Scientist: A glutamate stands out beside a patch of helical leucines on our target, a MarR family transcriptional regulator from Natrialbaceae. The binder facing it is a nanobody.

The target sequence is MMEQAHADAEISHLPTEIKSPQGKLVYLSLDATGGATVDELGELLAMKKISILSVLNSLSTQNLIEKQDTEYSLCN

The starting nanobody is QLQLVESGGGLVQAGGSMRLSCAASGSISTAPMGWHRQAPGKQRELVAAIIGGFTNYDDSVKGRFTISRDNTKNTVYLQMNSLKVEDTAVYYCARRERYSPRTYYWGQGTQVTVSS

This is the structural model for those sequences.
Amino acid sequence: MMEQAHADAEISHLPTEIKSPQGKLVYLSLDATGGATVDELGELLAMKKISILSVLNSLSTQNLIEKQDTEYSLCN
Amino acid sequence: QLQLVESGGGLVQAGGSMRLSCAASGSISTAPMGWHRQAPGKQRELVAAIIGGFTNYDDSVKGRFTISRDNTKNTVYLQMNSLKVEDTAVYYCARRERYSPRTYYWGQGTQVTVSS
């Protein structure tokens, strides 16, 4: 496994504020899809809805994502 | 259009192992990919997901199944160990696309049958 190269790519695309693996999964999924609802994230990530909601709240509090209607997407 | 083709299914005895492959017609390096399964009379369920270098699994398969990808072959794998009769299902590879309309691309599925 090319851990150094893979880890460097993941770090360069991820804000350092995101500490948890589930936070990284959600953030990267929003980046890759261009936006998603809670239900769509559940279908994508094999995560429980309460975990998804907790992560989304944390990322929103950090000003890393935004919500428009029912859809979450990355801030920039 | 992106195409996904699953292979590697078949008949296996409980306790056995099997590896499924999902070949993609295009690059998969950054796309969210997953394996789903549908048992007779059941709803389709996501069992494993991979995005970037990060993976997650349904509790029913955690510790027994491993999802991986080989970006040079545009292929996603599902290594299934310690198979149980309840793992019997059609297994589908899936990819979520970014652009509108928002769609999943699904393969045609491969049957896995675990006999006791």
């Amino acid at each position: 496994m090319m851990e150094q190269a893979h880890a460097d790519a993941e770090i360069s695309h991820l804000p350092t504020e995101i500490k948890s693996p589930q936070g990284k999964l959600v953030y990267l999924s929003l980046d890759a899809t261009g936006g998603a609802t809670v239900d769509e994230l559940g279908e994508l990530l094999a995560m429980k809805k309460i975990s998804i909601l907790s992560v989304l709240n944390s990322l929103s509090t950090q000003n890393l994502i935004e919500k428009q209607d029912t859809e979450y997407s990355l801030c920039n | 259009q992106l195409q996904l083709v699953e292979s590697g299914g078949g008949l296996v005895q409980a306790g056995g192992s099997m590896r499924l492959s999902c070949a993609a017609s295009g690059s998969i390096s950054t796309a969210p990919m997953g394996w789903h399964r549908q048992a007779p009379g059941k709803q389709r369920e996501l069992v494993a997901a991979i995005i970037g270098g990060f993976t997650n699994y349904d509790d029913s398969v955690k510790g027994r199944f491993t999802i991986s990808r080989d970006n040079t072959k545009n292929t996603v794998y599902l290594q299934m160990n310690s198979l149980k009769v309840e793992d019997t299902a059609v297994y589908y590879c899936a990819r979520r696309e970014r652009y509108s309309p928002r769609t999943y691309y699904w393969g045609q599925g491969t049957q896995v049958t675990v006999s006791s």

How do they meet?

Colleague: Numbering sequentially along each chain, rather than by an antibody scheme, that glutamate is target Glu40. It forms salt bridges with Arg96 and Arg102 in the binder's CDR3 loop. In CDR2, binder Phe54 lies against target Leu14, Lys24, Leu25 and Leu28. All structures and binding changes here come from a model's assessment of each variant's interface, so they are computed rather than measured.

Scientist: The first candidate changes binder serine 29 to alanine, at a CDR1 position with no steady contact. Does it weaken binding?

Colleague: No, predicted binding is about equivalent, and the start remains the working design. Alanine makes no lasting contact either, which probably explains the tolerance, although binder Arg102 and Tyr104 lose some contacts.

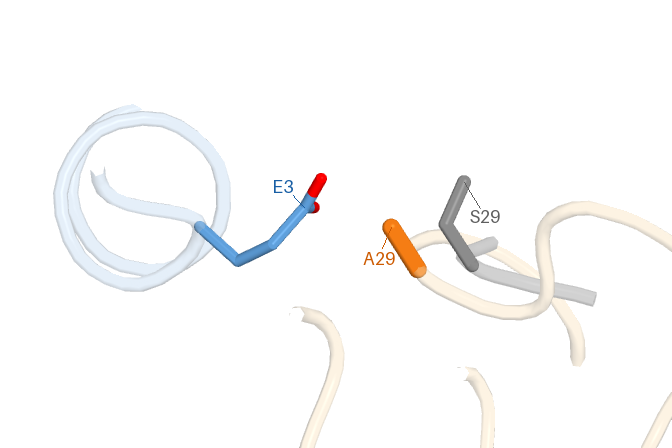
Serine 29 to alanine near target Glu3, with the old side chain gray, the new one orange and target residues blue. Throughout, dashed lines are the polar contacts of just the one model drawn; the text follows the consensus of the predictions, so the two can differ.

Scientist: Binder Arg96 touches target Thr33 and Leu44 besides pairing with Glu40. What does arginine 96 to asparagine do to complex formation?

Colleague: Complex formation is predicted to be favoured, and this becomes the working design. Asn96 keeps target Leu44 but gives up the salt bridge. Binder Pro101 now rests on target Thr33 and Glu40, and binder Tyr99 forms a backbone hydrogen bond with target Ala32. The shorter side chain may let CDR3 settle closer.

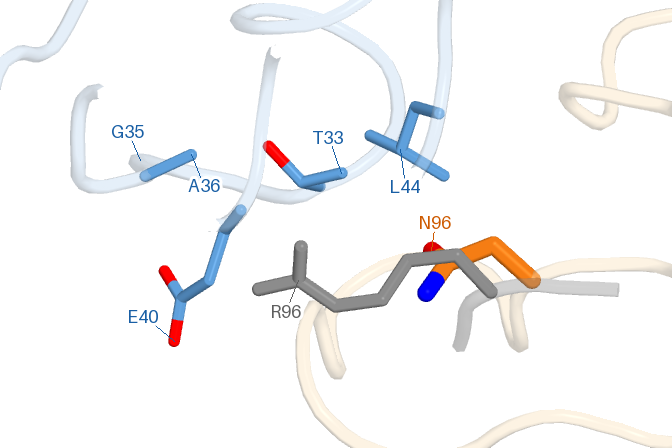
Arginine 96 to asparagine, with target Thr33, Glu40 and Leu44.

Scientist: Do asparagine 56 to methionine and proline 101 to histidine improve affinity? Pro101 has those new contacts, and Asn56 in CDR2 hydrogen-bonds to the backbone of target Leu45 and Ala46.

Colleague: No, predicted affinity drops sharply, and the model cannot place the binder reliably. Methionine lacks asparagine's polar amide, and histidine removes proline's restraint on the loop. Either could be responsible.

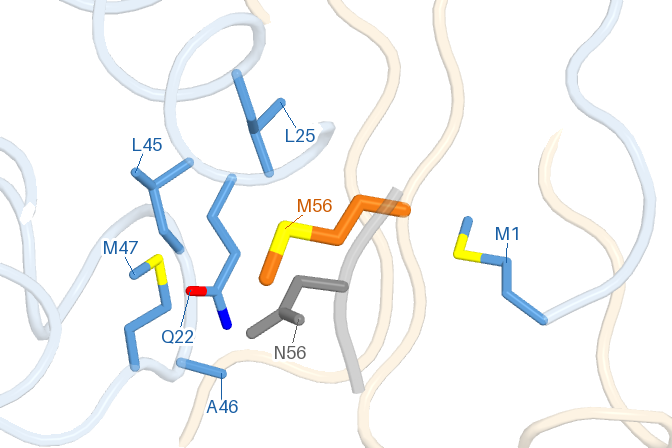
Asparagine 56 to methionine, with target Leu25, Leu45 and Ala46.

Scientist: Does binding rise after glycine 53 to alanine and arginine 102 to proline? Gly53 in CDR2 has no stable contact, while Arg102 pairs with target Glu40.

Colleague: No, it is predicted to fall steeply, with no dependable pose. Proline cannot make the salt bridge and may distort CDR3, though alanine could also strain CDR2.

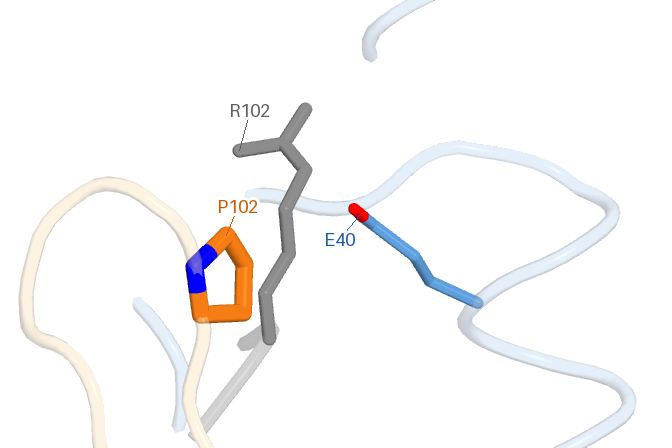
Arginine 102 to proline, with target Glu40.

Scientist: Next come threonine 30 to asparagine and phenylalanine 54 to arginine. Thr30 in CDR1 grazes target Ala32, and Phe54 covers the target's leucine patch and Ile11. Is this a weaker binder?

Colleague: Yes, a far weaker one in the prediction, with no settled binding position. Putting a charge among leucines and beside target Lys24 is the likelier cause, but the edits are not separated.

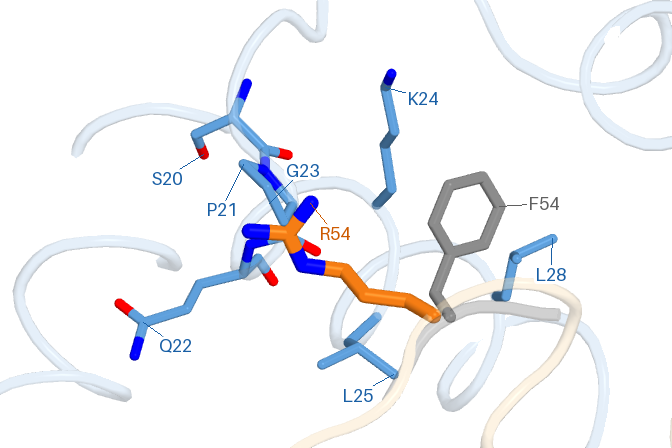
Phenylalanine 54 to arginine, laid onto the earlier design's pose, with target Lys24, Leu25 and Leu28.

Scientist: What do isoleucine 51 to leucine and tyrosine 99 to proline mean for the complex? Ile51 in CDR2 touches target Leu25 and Leu28, while Tyr99 bonds to target Ala32 and leans on Gly34.

Colleague: Its formation is predicted to be disfavoured. Leu51 meets target Leu28 and Ser29, but Pro99 and binder Pro101 both disengage. Proline has no backbone amide hydrogen and restricts loop shape, which may spoil the pairing with the target's backbone.

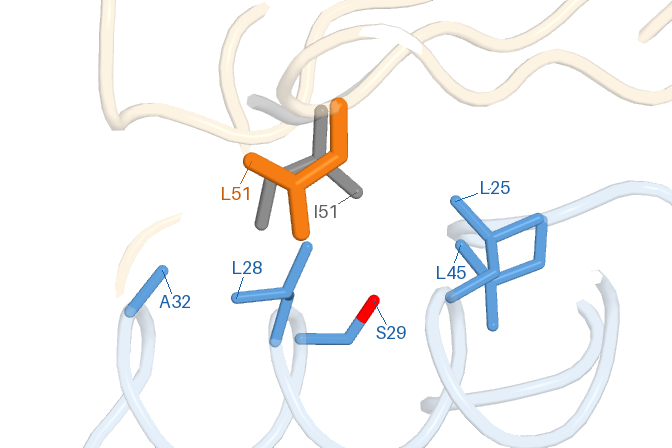
Isoleucine 51 to leucine, with target Leu25, Leu28 and Ser29.

Scientist: Is affinity improved by asparagine 56 to serine with tyrosine 99 to glycine? Both old residues hydrogen-bond to the target's backbone.

Colleague: Yes, predicted affinity improves, and both edits join the working design. Ser56 touches target Ala46 and bonds to its backbone, while Gly99 retains the bond to target Ala32. A small hydroxyl seems sufficient at 56, and the ring at 99 dispensable. Neither edit can be credited alone.

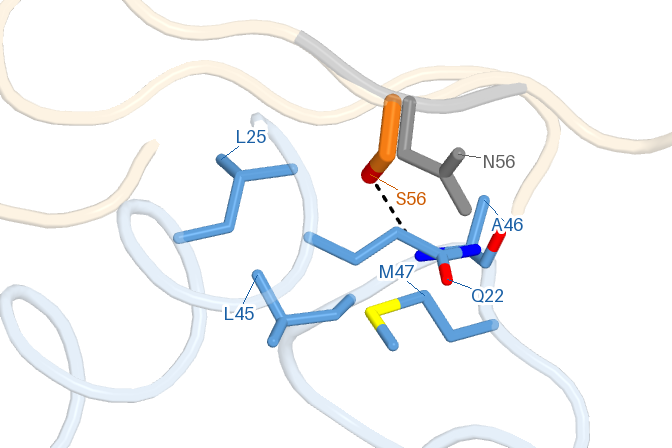
Asparagine 56 to serine, with target Leu45, Ala46 and Met47.

Scientist: With Ser56 on target Ala46 and Arg102 on target Glu40, does binding rise after serine 56 to phenylalanine and arginine 102 to leucine?

Colleague: No, modelled binding falls a long way, and no trustworthy complex emerges. Both edits replace polar interactions with hydrocarbon, and the ring may be too bulky so near the target's backbone.

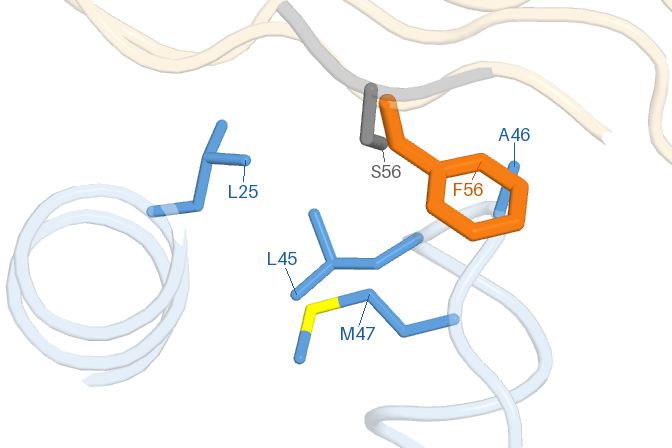
Serine 56 to phenylalanine, laid onto the earlier design's pose, with target Leu45 and Ala46.

Scientist: Thr55 in CDR2 only brushes target Leu25, as Ser100 in CDR3 does target Thr33. Do threonine 55 to tyrosine and serine 100 to leucine weaken the binder?

Colleague: Yes, it is predicted to be much weaker. Tyr55 merely skims target Ala5 and Leu25, and Leu100 finds no steady partner. Binder Gly99 and Pro101 lose their contacts, suggesting a displaced CDR3 tip, despite extra polar contacts from binder Arg102.

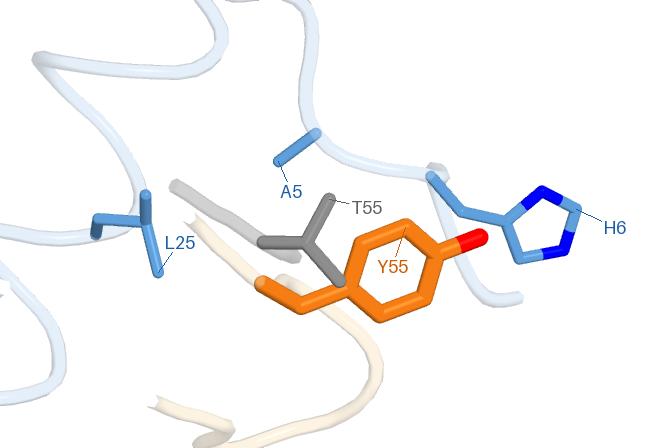
Threonine 55 to tyrosine, with target Ala5, His6 and Leu25.

Scientist: Predict how tyrosine 104 to alanine affects complex formation. This CDR3 tyrosine lies on target Leu44 and bonds to the backbone of Glu43.

Colleague: The complex is predicted to be disfavoured. Alanine reaches neither residue, and binder Gly99 loses its backbone bond too. The ring probably both covers the leucine and steadies the loop.

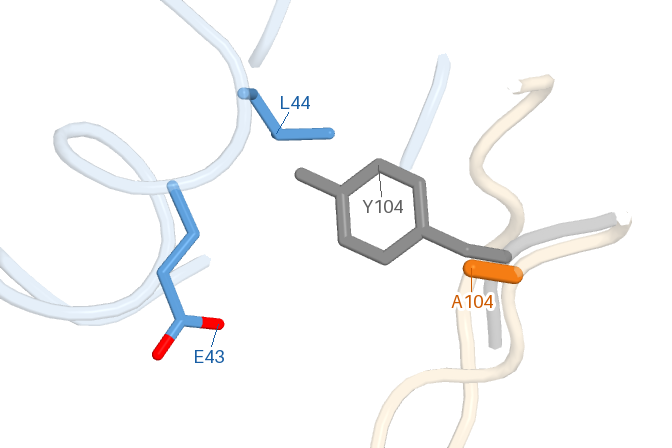
Tyrosine 104 to alanine, with target Glu43 and Leu44.

Scientist: Do proline 32 to leucine and glycine 52 to arginine improve affinity? Pro32 in CDR1 touches target Ala32, and Gly52 in CDR2 scarcely reaches target Glu10, Ile11 and Leu28.

Colleague: Yes, predicted affinity improves greatly, making this candidate the working design. Leu32 reaches target Leu44, Arg52 lies against target Leu28, and binder Ser56 switches its hydrogen bond to the backbone of target Leu45. The larger side chains plausibly fill space over the leucines, arginine using its hydrocarbon stem. The gain belongs to the pair.

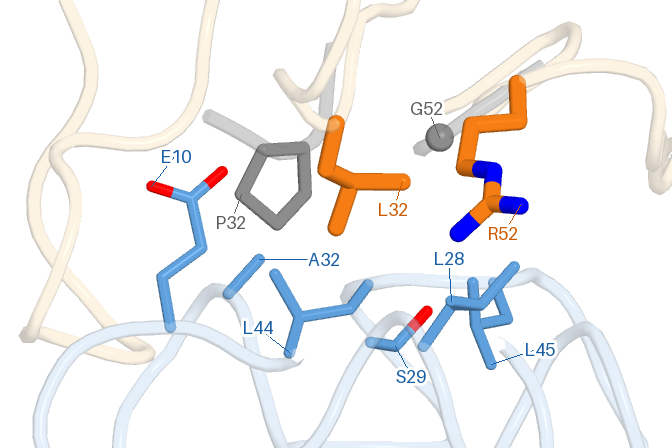
Proline 32 to leucine and glycine 52 to arginine, with target Leu28, Ala32 and Leu44.

Scientist: Does binding rise with threonine 55 to valine and arginine 102 to methionine? Thr55 still grazes target Leu25, and Arg102 still pairs with target Glu40.

Colleague: No, computed binding falls. Val55 remains marginal, while Met102 lies along target Glu40, Glu43 and Leu44 without a salt bridge, and the backbone bonds of CDR3 rearrange. Added packing seems a poor substitute for a polar partner to the glutamate.

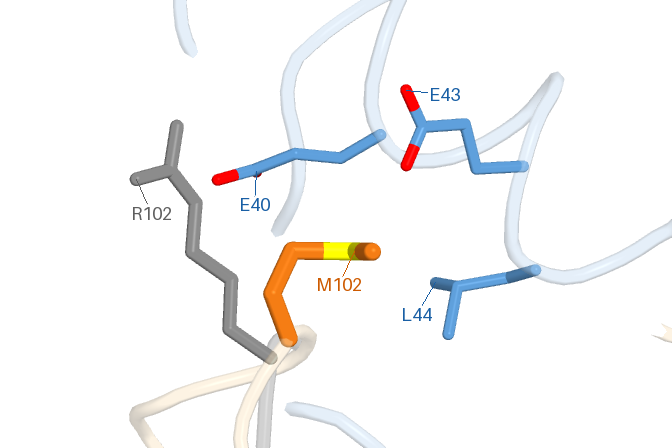
Arginine 102 to methionine, with target Glu40, Glu43 and Leu44.

Scientist: Binder Thr30 now hydrogen-bonds to target Glu10, and Gly99 to target Ala32. Is binding weaker after threonine 30 to valine and glycine 99 to valine?

Colleague: Yes, predicted binding is far weaker. Val30 only brushes target Ala32, Val99 loses contact, and binder Ser100 loses the backbone bond it has been making with target Thr33. The missing hydroxyl at 30 and a branched side chain at the loop tip could each contribute.

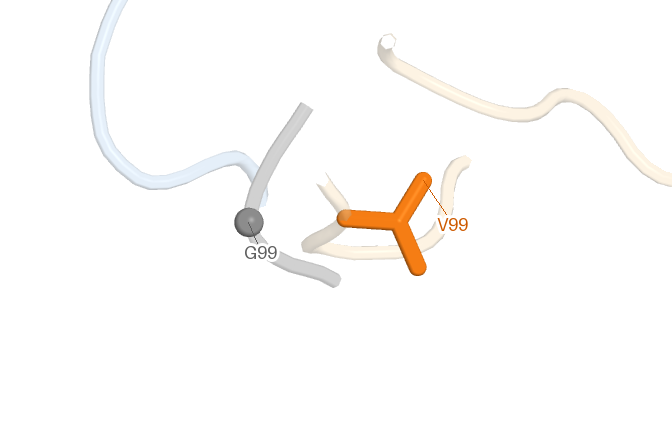
Glycine 99 to valine, with the old binder laid onto the new pose and no target residue close enough to draw.

Scientist: How does the complex fare with isoleucine 51 to methionine and glycine 99 to glutamate? Ile51 sits on target Leu28, and Gly99 has its backbone bond.

Colleague: Its formation is predicted to be strongly disfavoured. Met51 keeps target Leu28 and adds Ala32, but Glu99 detaches, and binder Ser100 and Pro101 lose contacts. That points tentatively to the glutamate, which is less flexible in its backbone and brings negative charge toward an acidic surface.

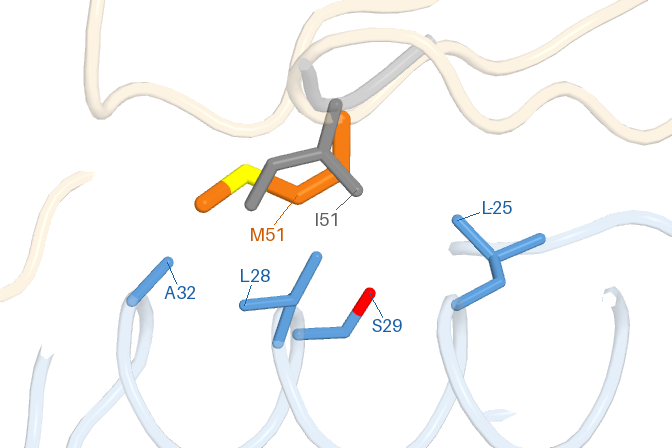
Isoleucine 51 to methionine, with target Leu28 and Ala32.

Scientist: Would serine 56 to isoleucine and arginine 98 to tyrosine improve affinity? Ser56 bonds to target Leu45. Arg98 in CDR3 touches target Glu10 and Ala32 and forms a salt bridge with Asp31.

Colleague: No, expected affinity drops heavily, and the binder's placement becomes uncertain. Isoleucine cannot supply the hydrogen bond, nor tyrosine the charge, so both may matter.

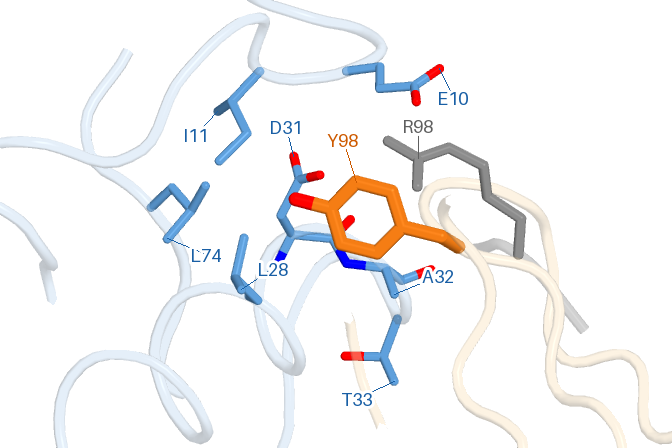
Arginine 98 to tyrosine, laid onto the earlier design's pose, with target Glu10, Asp31 and Ala32.

Scientist: Take serine 56 to glycine and glycine 99 to leucine, at the positions bonded to target Leu45 and Ala32. Does binding rise?

Colleague: No, it falls sharply in the prediction, leaving no reliable pose to inspect. Glycine removes the hydroxyl at 56, and leucine may disturb the CDR3 turn.

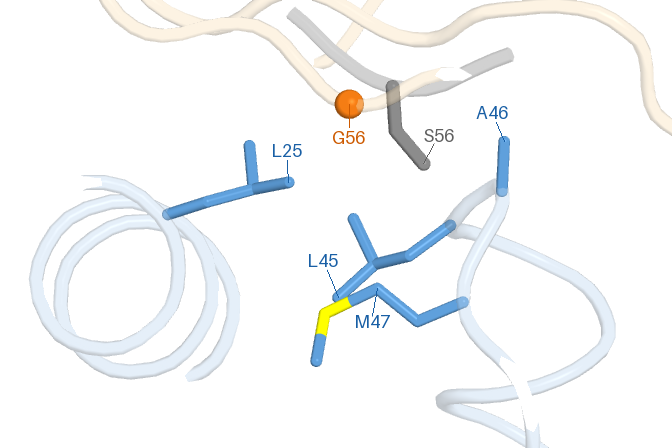
Serine 56 to glycine, with target Leu45 and Ala46.

Scientist: Do arginine 102 to threonine and tyrosine 104 to alanine make a weaker binder? The old residues hold target Glu40 and Leu44, respectively.

Colleague: Yes, it is modelled as weaker. Thr102 just skims target Leu44, and Ala104 has no lasting contact. The alanine edit is unfavourable alone in an earlier candidate, so the cost of losing the salt bridge is unclear.

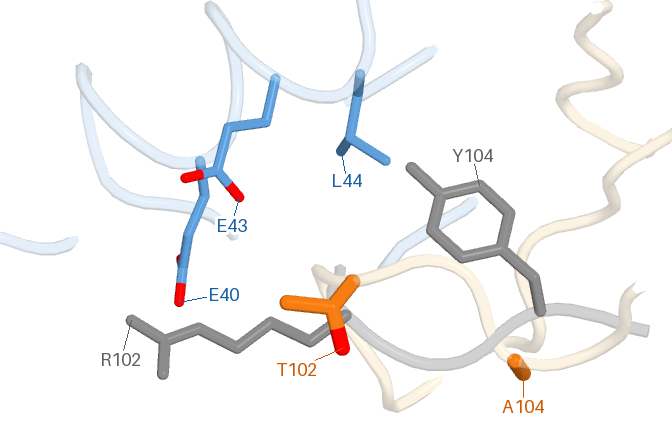
Arginine 102 to threonine and tyrosine 104 to alanine, with target Glu40, Glu43 and Leu44.

Scientist: What happens to complex formation with arginine 98 to isoleucine alone, replacing the partner of target Asp31?

Colleague: It is predicted to be disfavoured. Ile98 only grazes target Ala32, losing both the salt bridge and the contact with target Glu10. This single edit suggests that a long, positive side chain suits that acidic corner.

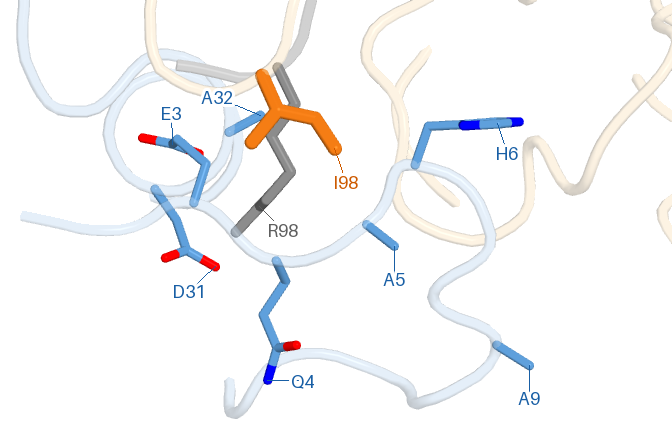
Arginine 98 to isoleucine, with target Asp31 and Ala32.

Scientist: Does affinity improve with threonine 30 to tyrosine and arginine 102 to asparagine? Thr30 bonds to target Glu10, and Arg102 pairs with target Glu40.

Colleague: No, predicted affinity is about steady, so the working design stays. Tyr30 rests on target Ile11, and Asn102 hydrogen-bonds to target Glu40. A neutral donor may be enough for the glutamate, unless the tyrosine's packing is offsetting a loss.

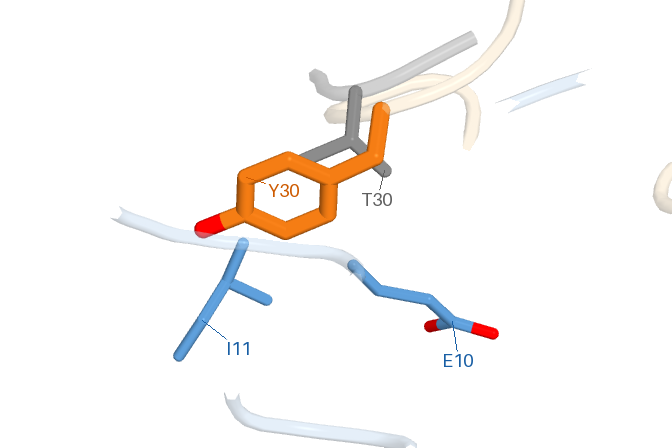
Threonine 30 to tyrosine, with target Glu10 and Ile11.

Scientist: Which design is best overall?

Colleague: The one combining arginine 96 to asparagine, asparagine 56 to serine, tyrosine 99 to glycine, proline 32 to leucine and glycine 52 to arginine. It is predicted to bind far better than the start, with a confidently modelled interface.

Its sequence is QLQLVESGGGLVQAGGSMRLSCAASGSISTALMGWHRQAPGKQRELVAAIIRGFTSYDDSVKGRFTISRDNTKNTVYLQMNSLKVEDTAVYYCARNERGSPRTYYWGQGTQVTVSS

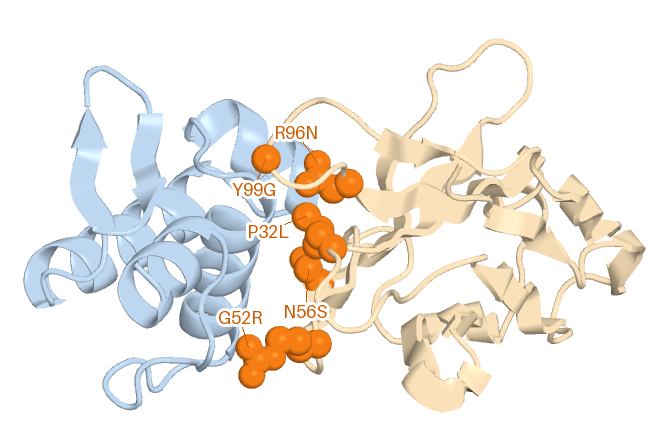
The whole final complex, with the target pale blue, the binder pale orange and side chains that differ from the start as orange spheres.

Scientist: So what does this target want from a binder?

Colleague: The predictions favour covering its leucines. Binder Phe54, Ile51 and Arg52 gather around target Leu28, binder Leu32 and Tyr104 cover target Leu44, and binder Leu46 and Ala49 meet target Leu45. Around that core they favour complementary charges: binder Arg98 for target Asp31, binder Asp59 for target Lys48, and binder Arg102, or perhaps asparagine there, for target Glu40.

They also favour a small hydrogen-bonding side chain at binder position 56, asparagine over arginine at 96, and a Gly99, Ser100, Pro101 turn whose backbone pairs with target Ala32 and Thr33.

Single edits argue against trimming binder Tyr104 to alanine or replacing Arg98 with isoleucine. Paired edits argue, less directly, against charge at binder position 54, nonpolar residues at 56 or 102, and substitutions at 99 to 101 that pull the turn off the target's backbone.